Student: The target is thioredoxin reductase from Fusobacteriales.

Target sequence: MEYFKKFKERKIMEKIYDVIIVGAGPAGLTAGIYAGRGNLSTLILEKEGIGSMIMTHQIDNYPGSHIGASGKEIYDTMKKQALDFGCEIKPATVLGFDPYDEIKVVKTDAGNFKTKYIIIATGLGKIGAKKVKGENKFLGAGVSYCATCDGAFTKGRVVSLVGKGDEIIEEALFLTRYAKEVNIFLTSDDLDCNEELKEAILSKENVKITKKVKLLEIKGEEFVTELELEIAGNKETISTDFVFLYLGTKNNIELYGEFVNLSEAGYIITDETMKTRTDKMYAIGDIREKDVRQVATATNDGVIATTFILKEILKSKKK

Starting binder: SEEELRRRIIADLEALLAEAGGDALAFYYNSQRYMRREYKTPHERSLFRSLMRRIARRYYDRQQ

A model of the two together, with the target as the first chain:
């Protein structure tokens, strides 16, 4: 508690955005253009790596472009427009949300950001990405992706985290106030996090850290009871009451399923104004349940969402 | 209605919490089992889990 409070206070000026847009594809960049032109303080979070649009060699069916245009060319144009209207664009991978208060929090590998509105624009993500054996079976039965969501259930218990970087350490620090024992299984060769986090976690008496771990299987009966690991090339079985996974890019269910309604196929259900079931949380583009997924329909979603956000903000200012 | 669904879920969770008492993991297991038996749609289950977590944070998030 004290360390995290002191760490946050190192930021002299903590900005609260009007809108944070998660994803920098056509939908997200279009939402940024419209929000920025509407004078909203707007942050676009762009996942590191090459997005699906940038990887697309040629996009011929976007009106206003040209035959032979690459996805990168269209992306660069949209990004420049968003920047020209005053949007901030930051490289960050979103790890979770706290959307229940008026000022919402978006948690990322580059820090936490505060906002009044969230627009989810992450595209198809990793729907159907290969999982560790047992991961799907025990989801909601001892497997979690969010210690701040589920940490209270670990009170007095032995818990495990598997992953790397600042994220796993921040989440482990949160668990130390609940769990009897916190076992950190690093998929990296070393404790690779910033120095403040390293000092904090090493000071905790209920924490154990093991390096060079590969998670092979999550095991149990109805609920998780153990993990099968590979540590320095050797298989080992570890008893655990709960496991938190930080194994890289999260799929849509992992990130959003607790805050929005999902179709059977895992797409976000919204109304006609792009609203989700969570107040002031919107979803746009290919992540949304819809019949047509094209660059043009993604940009249209972005326009609709930001238009209604602007109307709502103006209405609240008049009274 | 959504409001009726929320009230029903809260009542169920409060009963499960009373049964589990200070055993947070038991509350988790019993609530998940109850949800799988009594709530069938993705919407109902999502709302159930959201409210379950809110209740757990309120009850178990005290200093030790």
């Amino acid at each position: 508690m004290e360390y995290f409070k002191k760490f946050k206070e190192r930021k002299i000026m903590e900005k609260i955005y009007d809108v944070i847009i998660v994803g920098a594809g056509p939908a997200g960049l279009t939402a940024g253009i419209y929000a920025g032109r509407g004078n909203l303080s707007t942050l676009i979070l762009e996942k590191e790596g090459i997005g699906s649009m940038i990887m697309t060699h040629q996009i011929d069916n976007y009106p206003g472009s040209h035959i032979g245009a690459s996805g990168k060319e269209i992306y660069d144009t949209m990004k420049k427009q968003a920047l020209d209207f005053g949007c901030e664009i930051k490289p960050a991978t979103v790890l979770g949300f706290d959307p229940y208060d008026e000022i919402k929090v978006v948690k990322t590998d580059a820090g936490n950001f505060k906002t009044k509105y969230i627009i989810i624009a992450t595209g198809l993500g990793k729907i159907g990405a290969k999982k560790v054996k047992g991961e799907n079976k025990f989801l909601g039965a001892g497997v979690s992706y969010c210690a701040t969501c589920d940490g209270a259930f670990t009170k007095g218990r032995v818990v495990s985290l598997v992953g790397k970087g600042d994220e796993i350490i921040e989440e482990a620090l949160f668990l130390t106030r609940y769990a009897k024992e916190v076992n950190i299984f690093l998929t990296s060769d070393d404790l690779d996090c910033n120095e403040e986090l390293k000092e904090a976690i090493l000071s905790k008496e209920n924490v154990k850290i093991t390096k060079k771990v590969k998670l092979l299987e999550i095991k149990g009966e109805e609920f998780v009871t153990e993990l099968e690991l590979e540590i320095a090339g050797n298989k080992e079985t570890i008893s655990t009451d709960f496991v938190f996974l930080y194994l890289g890019t999260k799929n849509n269910i992992e990130l959003y399923g607790e805050f929005v309604n999902l179709s059977e196929a895992g797409y976000i259900i919204t109304d006609e104004t792009m609203k989700t079931r969570t107040d002031k949380m919107y979803a746009i583009g290919d992540i949304r349940e819809k019949d047509v997924r094209q660059v043009a329909t993604a940009t249209n979603d972005g326009v609709i969402a930001t238009t209604f956000i602007l109307k709502e903000i103006l209405k609240s200012k008049k009274k | 209605s959504e409001e009726e669904l929320r009230r029903r879920i809260i009542a169920d969770l409060e009963a499960l919490l009373a049964e589990a008492g200070g055993d947070a993991l038991a509350f988790y297991y019993n609530s998940q089992r109850y949800m799988r038996r009594e709530y069938k749609t993705p919407h109902e289950r999502s709302l159930f889990r959201s409210l379950m977590r809110r209740i757990a944070r309120r009850y178990y998030d005290r200093q030790q």

Tutor: Every structure and outcome here is a computed prediction, untested by experiment.

Student: The first step is E2Q, in binder helix 1, where E2 has no steady target contact. What happens?

Tutor: Predicted binding is stronger, so this becomes the reference. Q2 has no steady contact either, and doesn't directly explain the gain, though binder R6 picks up a salt bridge to target D101.

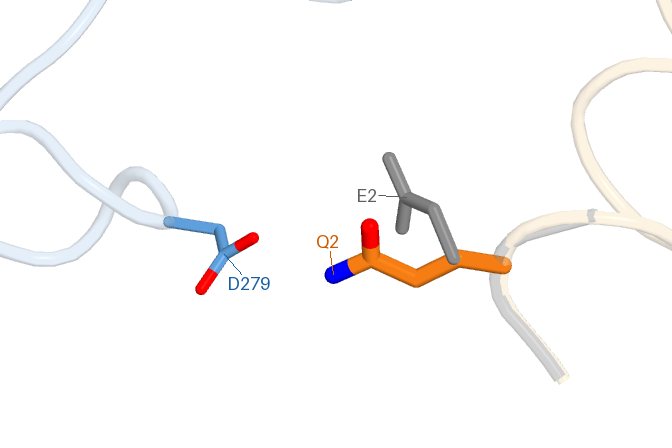
E2Q and target D279, with the old binder overlaid on the new pose (old side chain gray, new orange, target blue). The close-ups each come from a single predicted structure, whose polar contacts are dashed; the text follows the consensus of the predictions, so the two can differ.

Student: In helix 2, L25 rests against target R157, D241 and F242, and its backbone hydrogen-bonds to F153's. What about L25F?

Tutor: It is predicted to bind far more weakly. F25 keeps R157 and F242 but loses D241 and the backbone bond. The ring may be too bulky here.

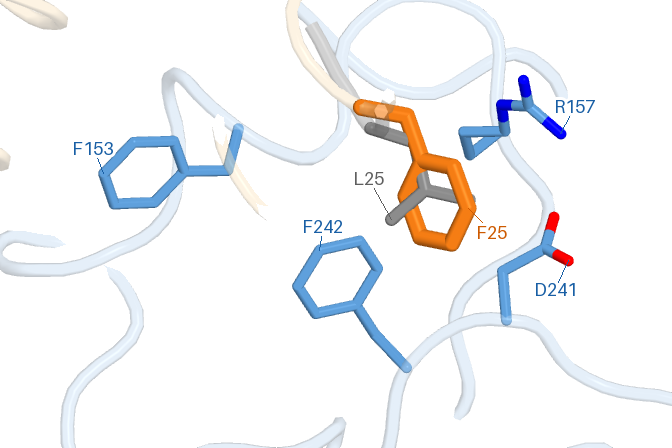
L25F with target F153, R157, D241 and F242.

Student: Y60, in helix 3, has packing and a backbone hydrogen bond with target K155. How does Y60V fare?

Tutor: It is superior by the score and becomes the reference, carrying E2Q along. V60 touches target A152, K155 and Y178, so a compact hydrophobic group probably fits better, although the binder loses R6's salt bridge and L25's backbone bond.

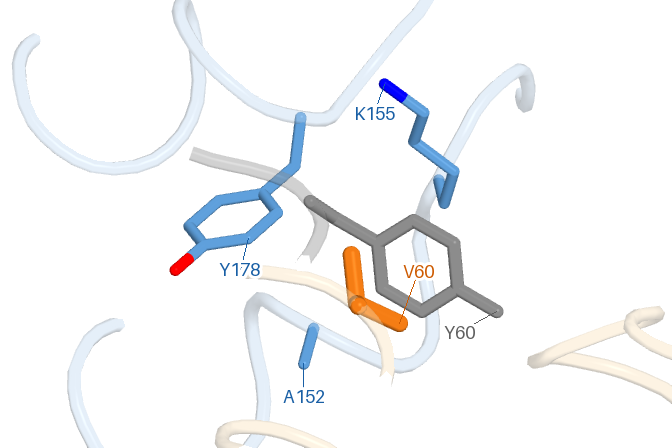
Y60V with target A152, K155 and Y178.

Student: Y29, in helix 2, lies against target F223. What does Y29K do?

Tutor: Predicted binding is about the same, and the reference keeps tyrosine. K29 still touches F223, perhaps using its carbon chain in place of the ring.

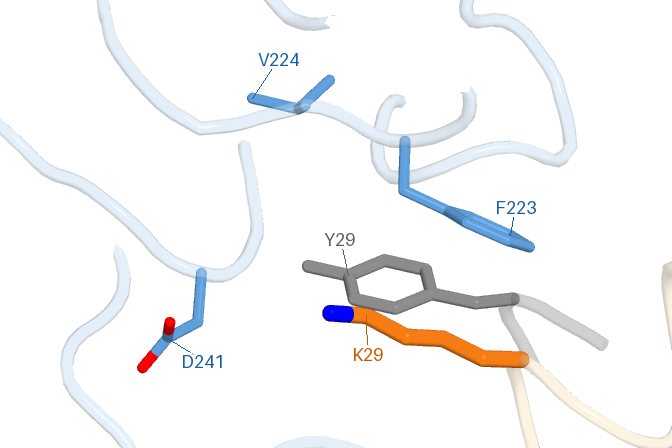
Y29K with target F223, V224 and D241.

Student: The next swap is M52L, where helix 3 meets target F153. Does it matter?

Tutor: It is predicted to impair binding greatly. L52 still reaches F153, but binder F27 loses that contact, and binder Y28 and Q32 lose packing against target G142 and G140. Leucine's branching may unsettle its neighbors.

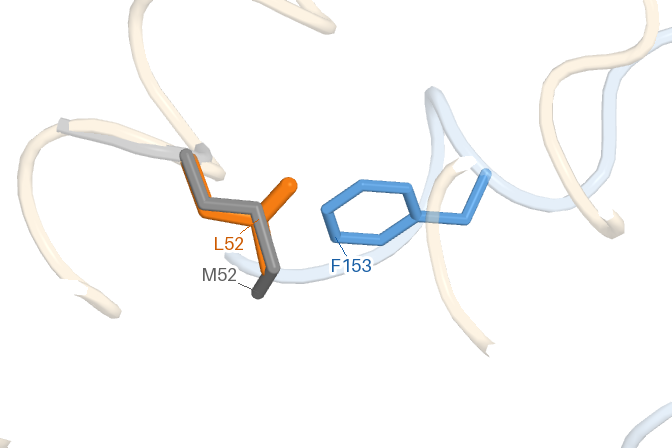
M52L and target F153, with the old binder overlaid on the new pose.

Student: The binder's loop residue D23 forms a salt bridge with target R157. And D23V?

Tutor: Expect a much weaker binder. V23 only grazes R157, and losing the charge pair is the likely cost.

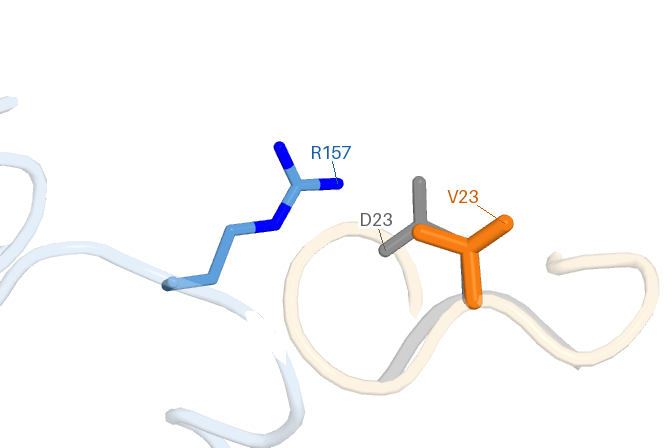
D23V and target R157, with the old binder overlaid on the new pose.

Student: What about F27L, where helix 2 leans on target F153?

Tutor: It is inferior by the score. L27 keeps the contact, but an aromatic ring probably offers F153 a better matching surface.

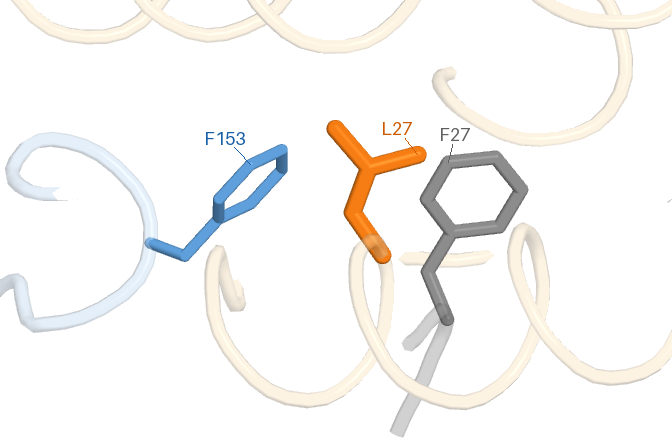
F27L with target F153.

Student: L25 sits against target R157, D241 and F242 in the reference. How does L25S do?

Tutor: Predicted binding is far weaker. S25 hydrogen-bonds to target R157 and the F153 backbone, but loses D241 and F242. Those bonds apparently cannot replace leucine's nonpolar bulk.

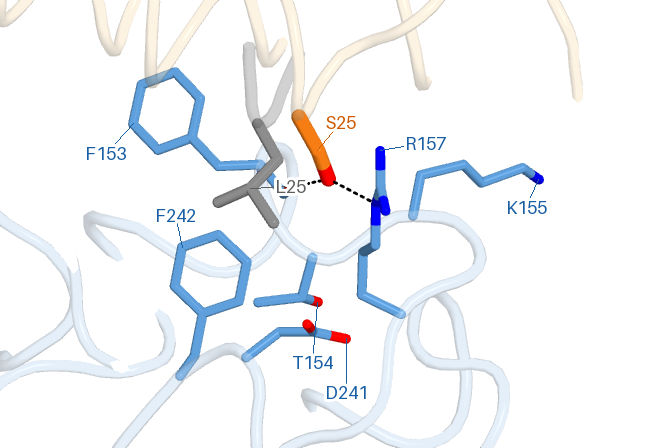
L25S with target F153, R157, D241 and F242.

Student: R33, in helix 2, makes a salt bridge with target E222. What follows from R33N?

Tutor: The design is predicted to bind more weakly. N33 hydrogen-bonds to E222, and binder Y28 loses target G142. A neutral amide probably holds the carboxylate less well than arginine does.

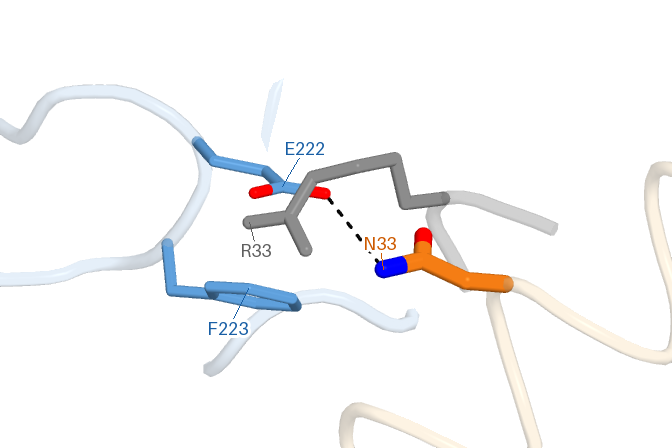
R33N with target E222 and F223.

Student: In helix 3, A56 touches target F153. What does A56M bring?

Tutor: It is far inferior by the score. M56 keeps F153 and adds target A152, so the contacts alone don't explain the drop. Possibly there is comfortable room only for a small side chain.

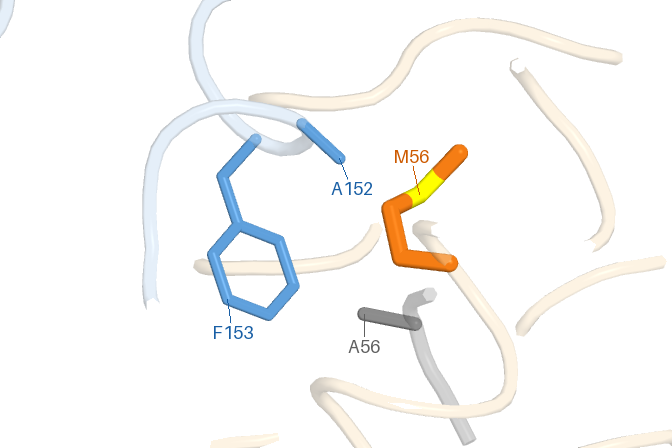
A56M with target A152 and F153.

Student: The next step is L25Q, at the leucine beside target R157, D241 and F242. What happens?

Tutor: It is expected to be a much weaker binder. No reliable pose emerges, so its contacts are unknown. Together, the swaps here suggest that both leucine's shape and its nonpolar character matter.

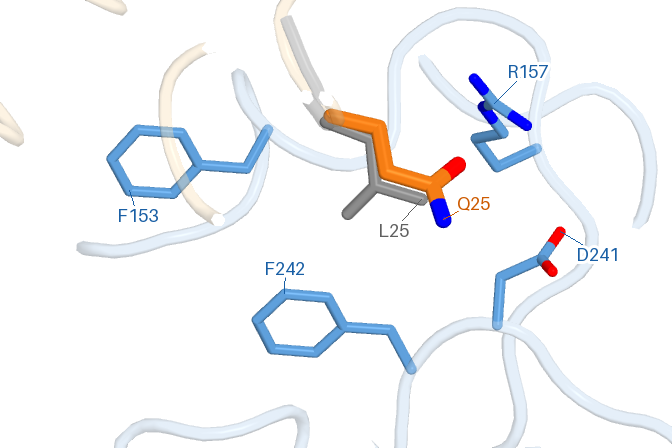
L25Q overlaid on the earlier design's pose, with target F153, R157, D241 and F242.

Student: R36, in helix 2, only brushes target G140. How about R36Q?

Tutor: That swap is predicted to impair binding. Q36 has no lasting target contact, and binder Y28 loses its packing against target G142. Arginine's reach or charge may contribute.

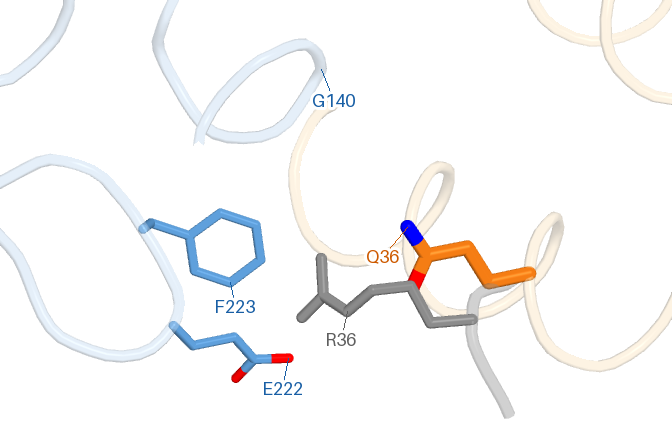
R36Q with target G140, E222 and F223.

Student: V60 nestles among target A152, K155 and Y178. And V60M?

Tutor: Predicted binding is weaker. M60 has the same partners, so shape is the likely difference: short, branched valine seems to fit better than either methionine or tyrosine.

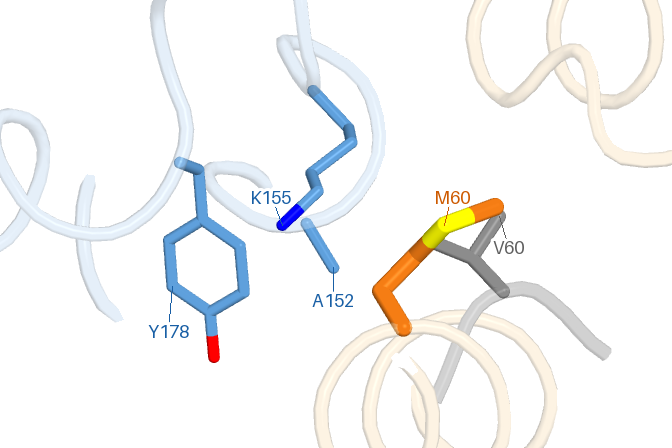
V60M with target A152, K155 and Y178.

Student: What does R36T do, given arginine's slight contact with target G140?

Tutor: It is inferior by the score. T36, like glutamine, makes no steady contact. Both swaps remove a positive charge, which may matter near target E222, though the contacts don't establish that.

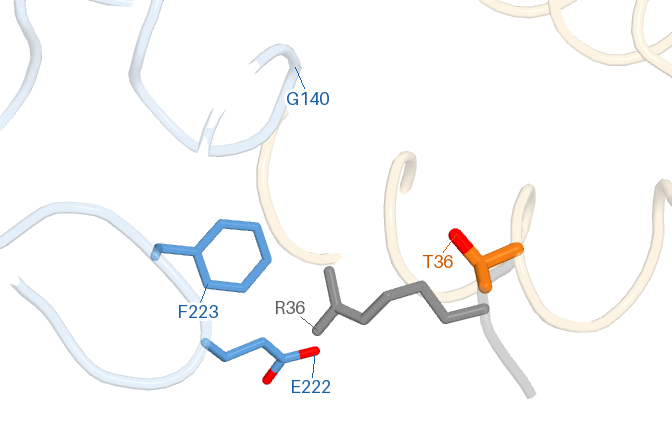
R36T with target G140, E222 and F223.

Student: Y28, in helix 2, hydrogen-bonds to the backbone of target G140, A141 and G142, and lies against them, F153 and F242. What about Y28I?

Tutor: It is predicted to bind much more weakly, and cannot be placed with confidence. Isoleucine lacks both the hydroxyl and the ring, which probably anchor the binder to this loop.

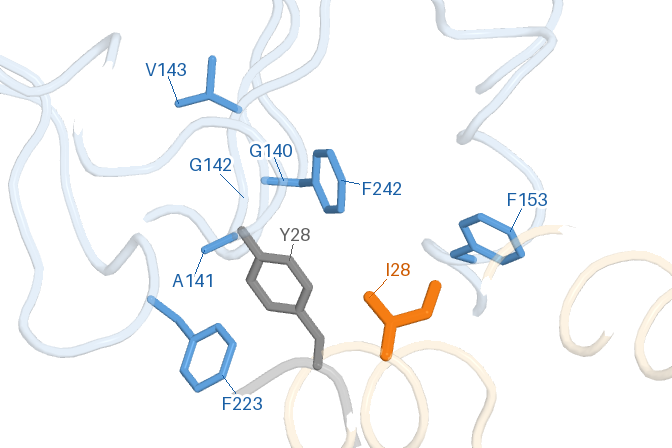
Y28I with target G140, A141, G142, F153 and F242.

Student: R53, in helix 3, forms salt bridges with target D150 and E258 and touches C149 and F153. How does R53F fare?

Tutor: Predicted binding is far weaker, with no trustworthy pose. Phenylalanine cannot form salt bridges with those acids, which likely accounts for the loss.

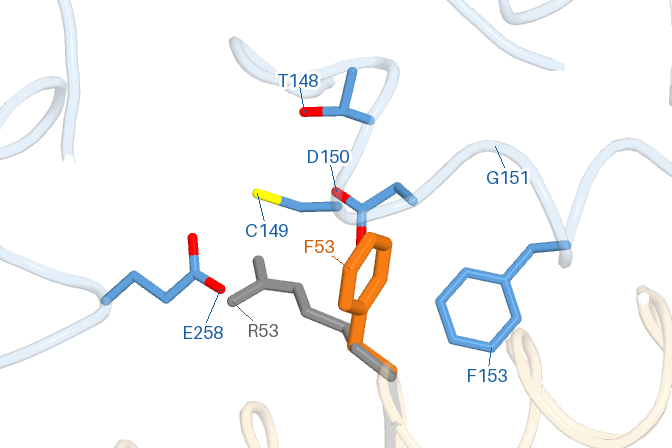
R53F overlaid on the earlier design's pose, with target C149, D150, F153 and E258.

Student: And R53Y, at that same arginine between target D150 and E258?

Tutor: It is predicted to impair binding severely, and the pose is again uncertain. A hydroxyl on the ring is apparently no substitute for positive charge.

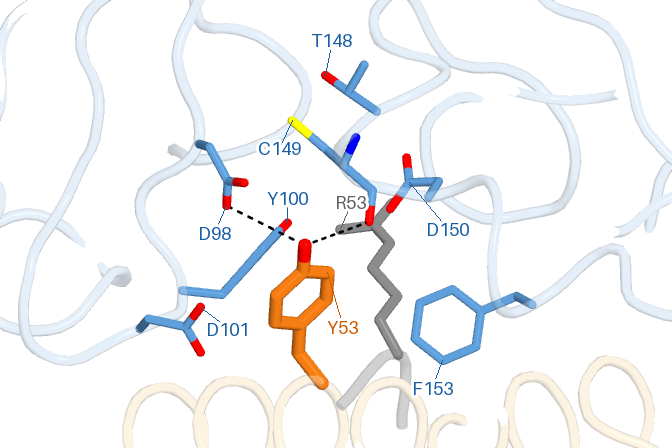
R53Y with target T148, C149, D150 and F153.

Student: Which design comes out best overall?

Tutor: E2Q/Y60V, which is predicted to bind more tightly than the start and has a confidently modelled interface.

Final binder: SQEELRRRIIADLEALLAEAGGDALAFYYNSQRYMRREYKTPHERSLFRSLMRRIARRYVDRQQ

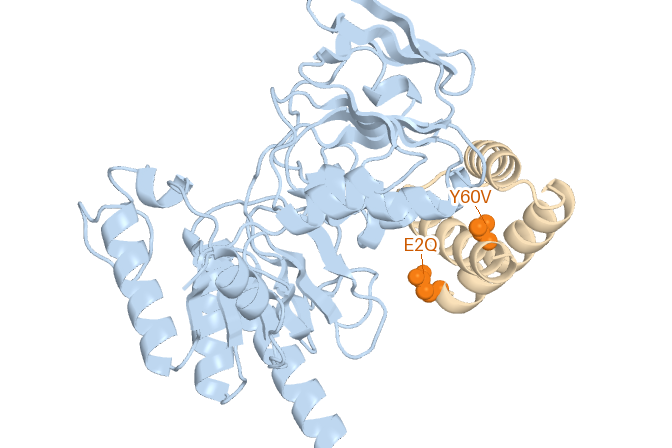
The final complex, with the target pale blue, the binder pale orange and the E2Q/Y60V side chains as orange spheres.

Student: So what does this target want from a binder?

Tutor: The predictions favor close packing around target F153, with aromatic F27, unbranched M52 and small A56 on the binder. They favor tyrosine at 28 for the target's G140 to G142 loop, leucine at 25, and compact valine at 60.

Around that core they favor complementary charges: binder D23 with target R157, binder R33 with target E222, and binder R53 with target D150 and E258. Binder R36 and Q2 are preferred for less clear reasons, while position 29 tolerates lysine.

They argue against neutralizing those charges, making position 25 polar or aromatic, enlarging 56 or 60, and treating hydrophobic side chains near target F153 as interchangeable.